The target was a cysteine-rich CPCC domain-containing protein.

Target sequence: MDDIWDIDDWVEEAARHEVYSFSPKDVAAATMLPLHVIFKRLLELVNRGKVTSHFEVRCPICSSVTPVDLEVLAADPTCACGDHDEYEVTPELIYVFFKIRPEYIKWVQKRNENHRGIRRFTRR

Starting minibinder sequence: SKAERIIRMIESHIERLLKPETFHEAALTIIMLLILILPKEKQDRATDRILEVMTELENKPPEGQKAIQEIVEEELQ

Computed backbone of the complex, before any changes:
């Protein structure tokens, strides 16, 4: 129960501080919650229109990150890094991340800031 | 078809479930891939079932892999 609140608060604070994209591991590092709890809540936040889910591929040579469409990868499992020839996209190169929707960011930033709430809510 | 290609991607990620260090990431990726191809009712059921395996079997990778593989096979029928 309280776990859900910690995740929601983290996402709201991220929006307030112009952090627009994040991974489940970012939330885990901040909240100390298990990844499966975090992921379930993040999917609910997708359903509620606060965030969107995405995939990215990390180059095995230089670790550069490329956002991808899984339907495209399913048809052609290759990707290119700026400096390298195409490489085969294997399962371990694919990562899930989330973006905070612009509409939710605007909503959070338009609310009267509770200046005292900004820094301390994260303590929970 | 698109569905068949996404199913192959799911199968590739199932192999990653055997390693403790990649178990959770692979399970999450499998959920996201299933959402792309399953009808809405099955999406919610498959998601909840896989999340439960992650909770209960995170310390038993072979059992977790088998459980998730069975969930995937059942939901894709």
């Amino acid at each position: 129960m309280d776990d859900i609140w910690d995740i929601d608060d983290w996402v709201e604070e991220a929006a307030r501080h112009e952090v627009y994209s994040f991974s489940p591991k970012d939330v885990a590092a901040a909240t100390m919650l298990p990844l499966h709890v975090i992921f379930k809540r993040l999917l609910e936040l997708v359903n509620r229109g606060k965030v969107t889910s995405h995939f990215e591929v990390r180059c095995p040579i230089c670790s550069s990150v490329t956002p991808v469409d899984l339907e495209v990868l399913a048809a052609d499992p290759t990707c290119a890094c700026g400096d390298h020839d195409e490489y085969e996209v294997t399962p371990e190169l694919i990562y899930v991340f989330f973006k905070i929707r612009p509409e939710y960011i605007k909503w959070v930033q338009k609310r009267n800031e509770n200046h005292r709430g900004i820094r301390r809510f994260t303590r929970r | 078809s698109k569905a068949e290609r996404i199913i192959r991607m799911i199968e590739s990620h199932i192999e990653r479930l055997l390693k403790p260090e990649t178990f959770h990431e692979a399970a999450l990726t499998i959920i996201m891939l299933l959402i792309l191809i399953l009808p809405k009712e099955k999406q919610d059921r498959a998601t909840d079932r896989i999340l439960e395996v992650m909770t209960e079997l995170e310390n038993k990778p072979p059992e977790g892999q088998k459980a998730i593989q069975e969930i995937v096979e059942e939901e894709l029928q």

All structures and mutation effects described here came from computation, and none was measured experimentally.

### Mutant 1: E58Y

E58Y left predicted binding essentially unchanged. Binder position 58 lay in a loop, where neither glutamate nor tyrosine made a stable contact with the target. The starting design remained the parent sequence.

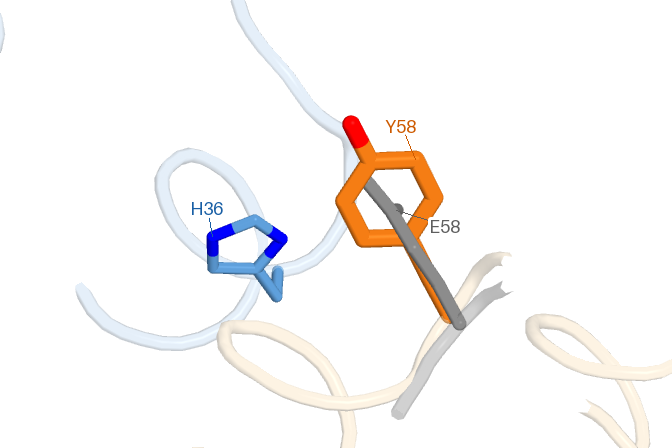
E58Y near target His36, with the old side chain in gray, the new one in orange and the target residue in blue. Throughout, dashed lines are the polar contacts of just the one model drawn; a bond that most other predictions lack is treated as absent in the text.

### Mutant 2: E25Q

With E25Q, predicted affinity stayed about the same, and the mutation was not kept. Glu25, in binder helix 2, only grazed target Lys25, Ile94, Tyr95 and Val96, while glutamine brushed Ile94 and Tyr95. The negative charge apparently contributed little in this background.

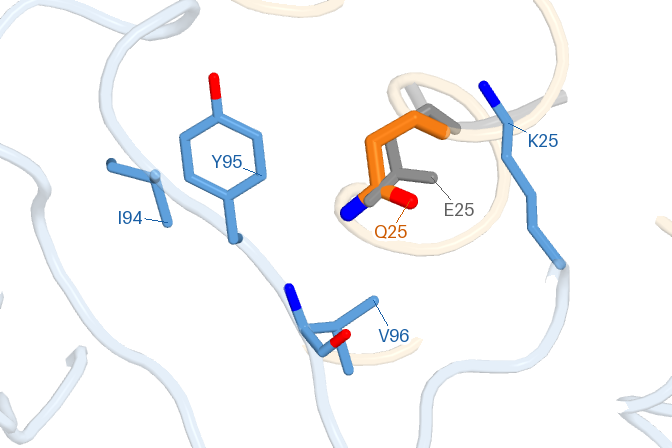
E25Q with target Lys25, Ile94, Tyr95 and Val96.

### Mutant 3: I31M

The I31M mutant was less likely to bind, by the model, and was dropped. Ile31 in binder helix 2 had rested against target Phe39, whereas the mutant could not be placed reliably on the target. The compact, branched isoleucine may have fitted the ring better than a flexible methionine.

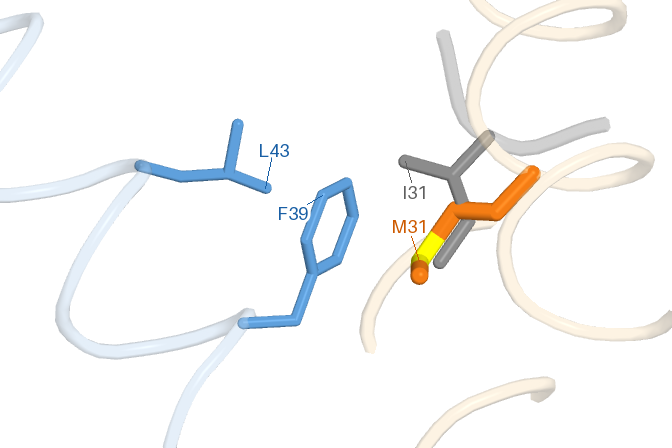
I31M beside target Phe39 and Leu43.

### Mutant 4: R16M

R16M greatly improved predicted binding and gave the new parent sequence. Arg16 in binder helix 1 had packed against target Pro91 and Glu92 and formed a hydrogen bond to the Pro91 backbone. Methionine gave up that bond but retained both packing contacts, and binder Met32 gained a contact with target Leu43. This site seemed to value nonpolar packing over the hydrogen bond, perhaps because methionine covered the proline without the cost of stripping water from a charged group.

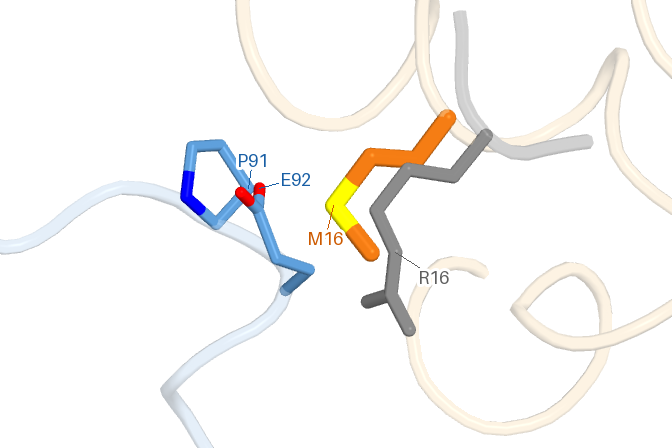
R16M with target Pro91 and Glu92.

### Mutant 5: I35K

Adding I35K made no appreciable difference to predicted binding, so the parent sequence stood. Ile35 in binder helix 2 had made only glancing contact with target Leu43, and lysine found no lasting partner. The position was probably peripheral enough to leave a charge in solvent.

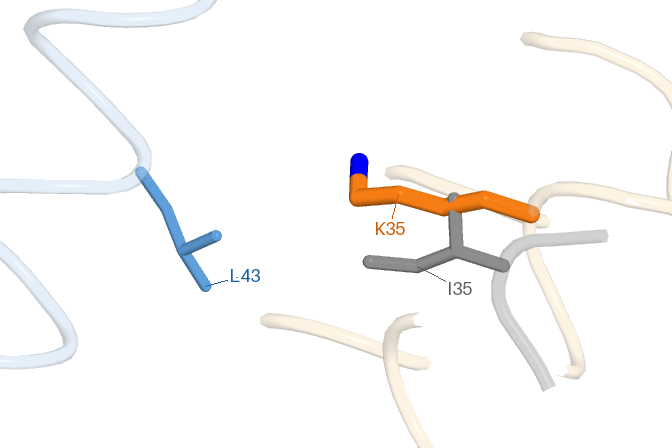
I35K near target Leu43.

### Mutant 6: M9F

Predicted affinity decreased with M9F, and methionine was retained. Met9 in binder helix 1 had lain against target Leu73 and Ala74. Phenylalanine kept both and also reached target Ile94, but binder Arg5 lost its contact with Ala74. The rigid ring may have disturbed the seating of the helix, outweighing the extra surface it covered.

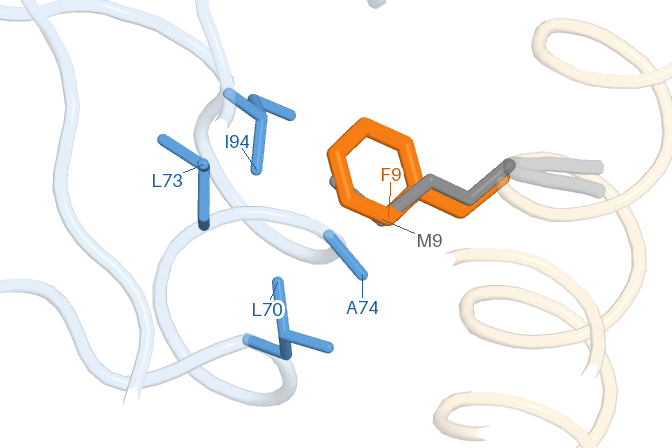
M9F among target Leu70, Leu73, Ala74 and Ile94.

### Mutant 7: H13M

H13M was predicted to bind worse and was set aside. At this position in binder helix 1, both histidine and methionine contacted target Pro91, although the mutant lost the contact between binder Met32 and target Leu43. A flat histidine ring may have suited the proline better, but the local contacts offered no clear explanation.

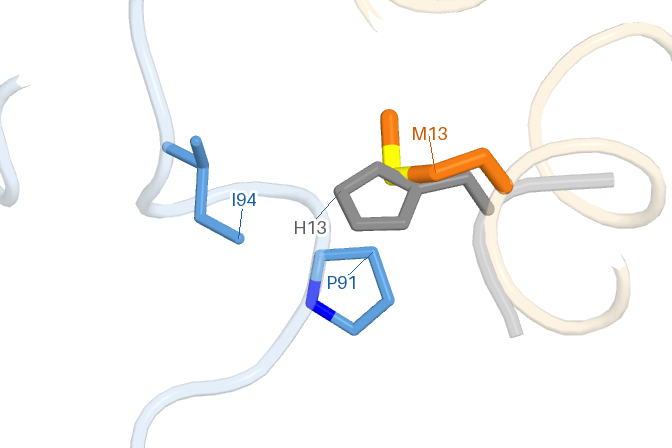
H13M beside target Pro91 and Ile94.

### Mutant 8: L51M

L51M was inferior to the parent sequence by the score and was not kept. Leu51 in binder helix 3 had packed against target His36 and Lys40. Methionine held on to Lys40 but exchanged His36 for target Phe39. Since both side chains are hydrophobic, the result suggested that leucine's shape and its contact with His36 mattered.

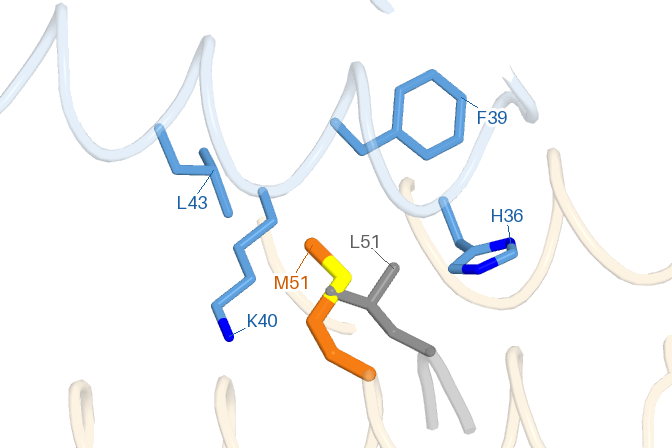
L51M with target His36, Phe39, Lys40 and Leu43.

### Mutant 9: E25P

E25P sharply reduced predicted binding and was discarded. In the parent sequence, now carrying R16M, binder Glu25 leaned on target Tyr95 and formed a hydrogen bond to the backbone of target Val96. The proline mutant yielded no dependable bound structure. Proline has no polar side chain and lacks the amide hydrogen used in helical bonding, so it may have both removed an interaction and distorted helix 2.

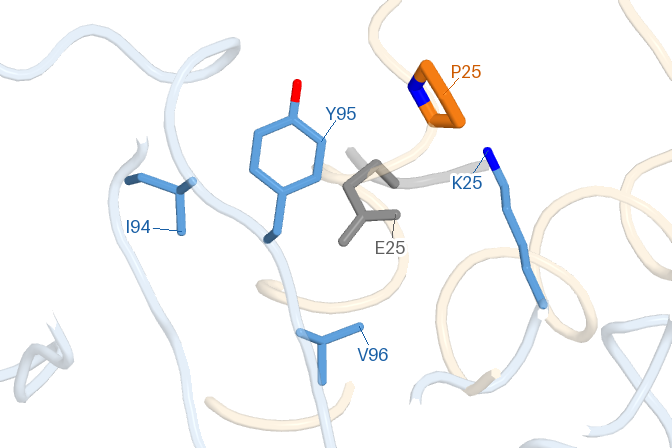
E25P overlaid on the parent's pose, with target Lys25, Ile94, Tyr95 and Val96.

### Mutant 10: I6A

I6A lowered predicted affinity, so isoleucine stayed. Ile6 in binder helix 1 had only skimmed target Leu70, Glu71 and Ala74, and alanine made no persistent contact. Binder Met32 also shifted from target Leu43 to Ser53. Despite its light contacts, isoleucine may have supplied bulk that supported the surrounding packing.

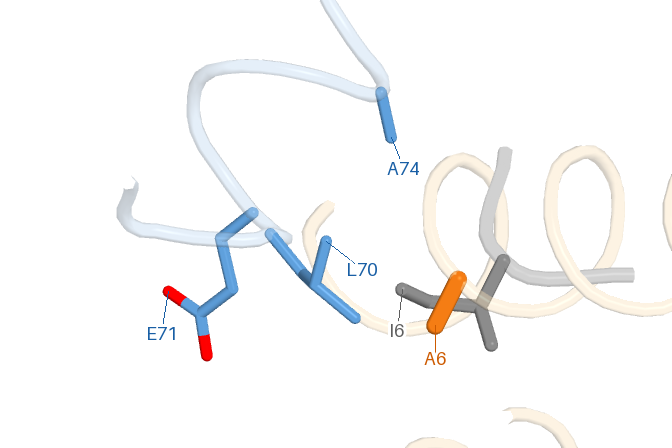
I6A near target Leu70, Glu71 and Ala74.

### Mutant 11: L51Y

The model rated L51Y less likely to bind, and it was rejected. Tyrosine contacted target Lys40 and Leu43, where leucine had contacted His36 and Lys40. Binder His24 picked up target His36, but binder Ile31 and Met32 both lost target Phe39. The large ring appeared to rearrange the interface at the expense of hydrophobic packing by helix 2.

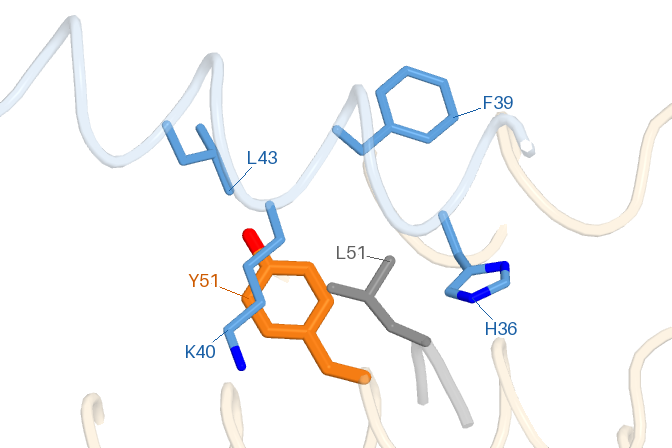
L51Y among target His36, Phe39, Lys40 and Leu43.

### Mutant 12: E25V

Predicted binding was reduced by E25V, leaving the parent sequence as it was. Valine lost the packing against target Tyr95 and the hydrogen bond to Val96, and made only faint contact with Ile94. Given the earlier tolerance of glutamine and the penalty for proline, binder position 25 seemed to prefer a long, polar side chain compatible with a helix.

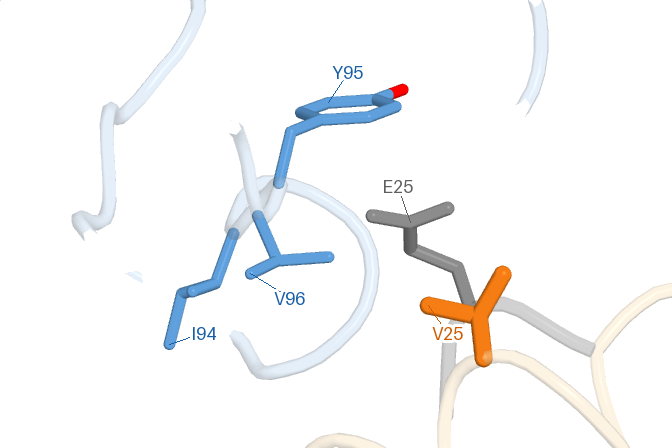
E25V with target Ile94, Tyr95 and Val96.

### Mutant 13: L28M

L28M produced a large increase in predicted affinity, making R16M+L28M the parent sequence. Leu28 in binder helix 2 had contacted target Phe39, and methionine preserved this while extending to target Pro24. The longer, unbranched chain probably helped by spanning the two nonpolar rings. Binder Met32 lost target Leu43 here too, so that loss alone was unlikely to explain the results for H13M and I6A.

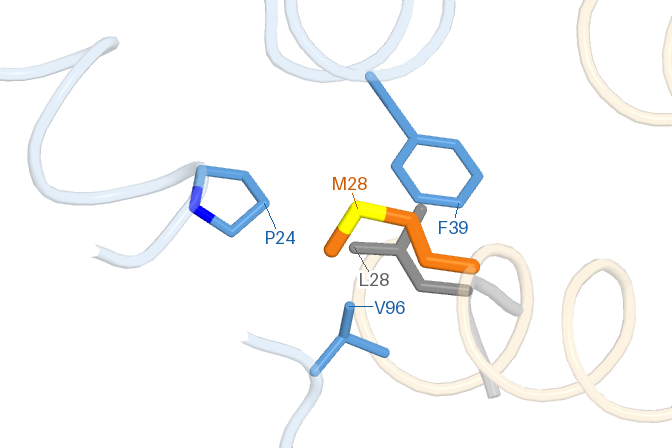
L28M beside target Pro24, Phe39 and Val96.

### Mutant 14: L51E

L51E was predicted to bind far worse than the new parent sequence and was dropped. Glutamate still touched target Lys40 but lost His36, and binder Lys2 lost both its packing and its salt bridge with target Glu71. No salt bridge to Lys40 appeared despite the opposite charges. A likely cost was the partial burial of a carboxylate where leucine had provided nonpolar surface.

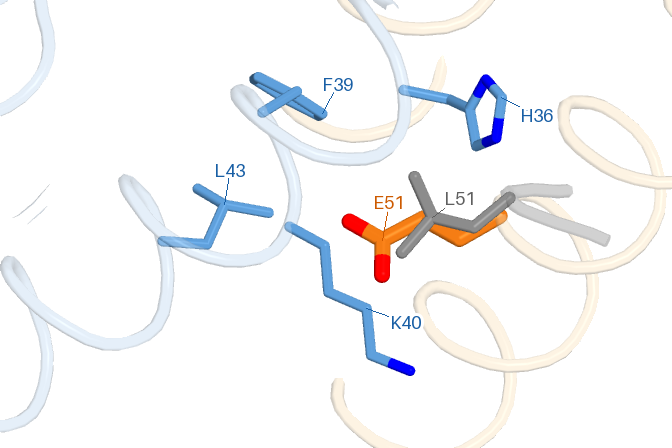
L51E with target His36, Phe39, Lys40 and Leu43.

### Mutant 15: M32L

M32L improved predicted binding and joined the parent sequence. Met32 in binder helix 2 had packed against target Phe39 and Phe55. Leucine kept both and added target Ser53 and Val96, while neighboring binder Leu33 gained a contact with Phe55. The branched side chain seemed to fill this site more fully. The opposite substitution had helped at position 28, illustrating how the choice between similar residues can depend on local geometry.

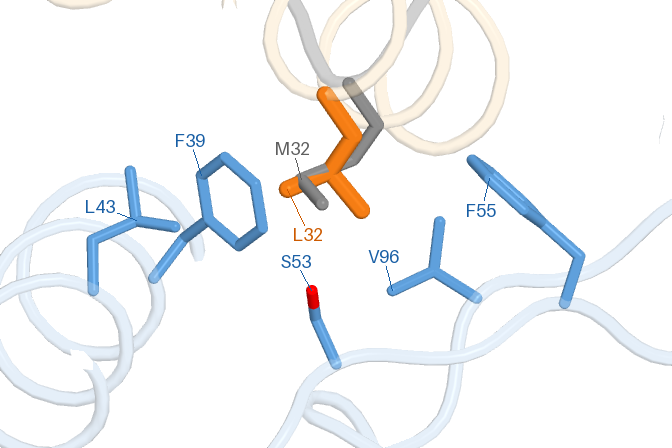
M32L among target Phe39, Leu43, Ser53, Phe55 and Val96.

### Mutant 16: T55V

T55V was comparable to the parent sequence by the score and was not carried forward. Thr55 in binder helix 3 had both packed against and hydrogen-bonded to target His36. The similarly shaped valine kept only the packing, and a salt bridge appeared between binder Asp48 and target Lys40. Either the hydrogen bond was worth little or the new ion pair offset its loss.

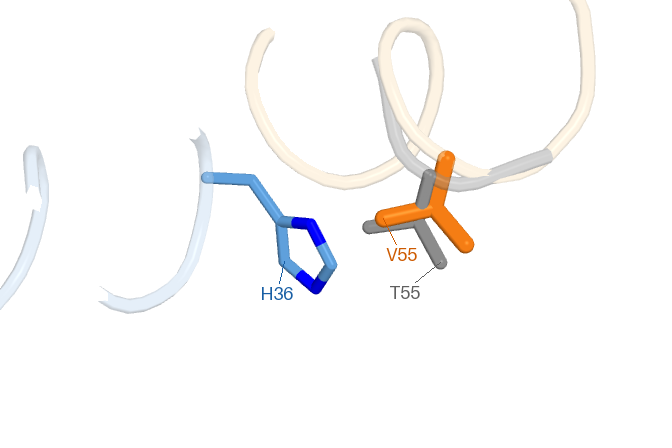
T55V beside target His36.

### The resulting design

The best design overall was R16M+L28M+M32L, which had a confidently modelled interface and was predicted to bind far better than the start.

Final sequence: SKAERIIRMIESHIEMLLKPETFHEAAMTIILLLILILPKEKQDRATDRILEVMTELENKPPEGQKAIQEIVEEELQ

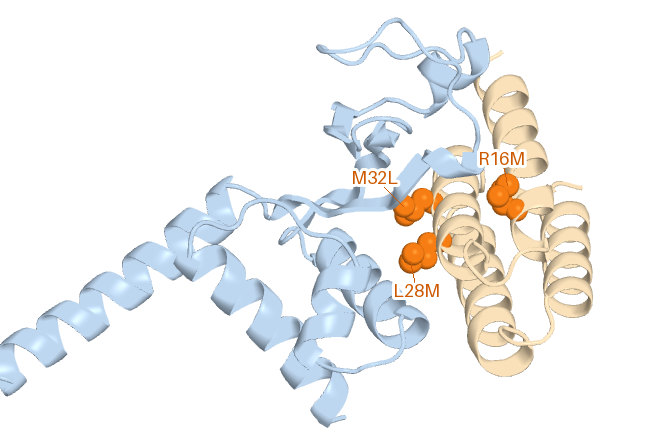
The final complex, with the target in pale blue, the binder in pale orange and the side chains changed by R16M+L28M+M32L as orange spheres.

The predictions favored a closely fitted hydrophobic face on binder helix 2, centered on target Phe39. It comprised a long methionine at 28 reaching target Pro24, an isoleucine at 31, and a leucine at 32 that also met target Ser53, Phe55 and Val96. On binder helix 1, they favored methionine over arginine at 16, against target Pro91 and Glu92, with Ile6, Met9 and His13 retained. On helix 3, binder Leu51 outperformed every replacement tried, each of which lost its own contact with target His36. Binder position 25 did best with a long polar residue near the target Val96 backbone, while positions 35, 55 and 58 tolerated the single substitutions tested.

The changes to avoid, by the model, were proline or valine at binder position 25, a negative charge at 51, aromatic bulk at 9 or 51, and truncation to alanine at 6. Methionine was favored only at particular sites: it raised predicted affinity at 16 and 28 but was the poorer choice at 13, 31, 32 and 51.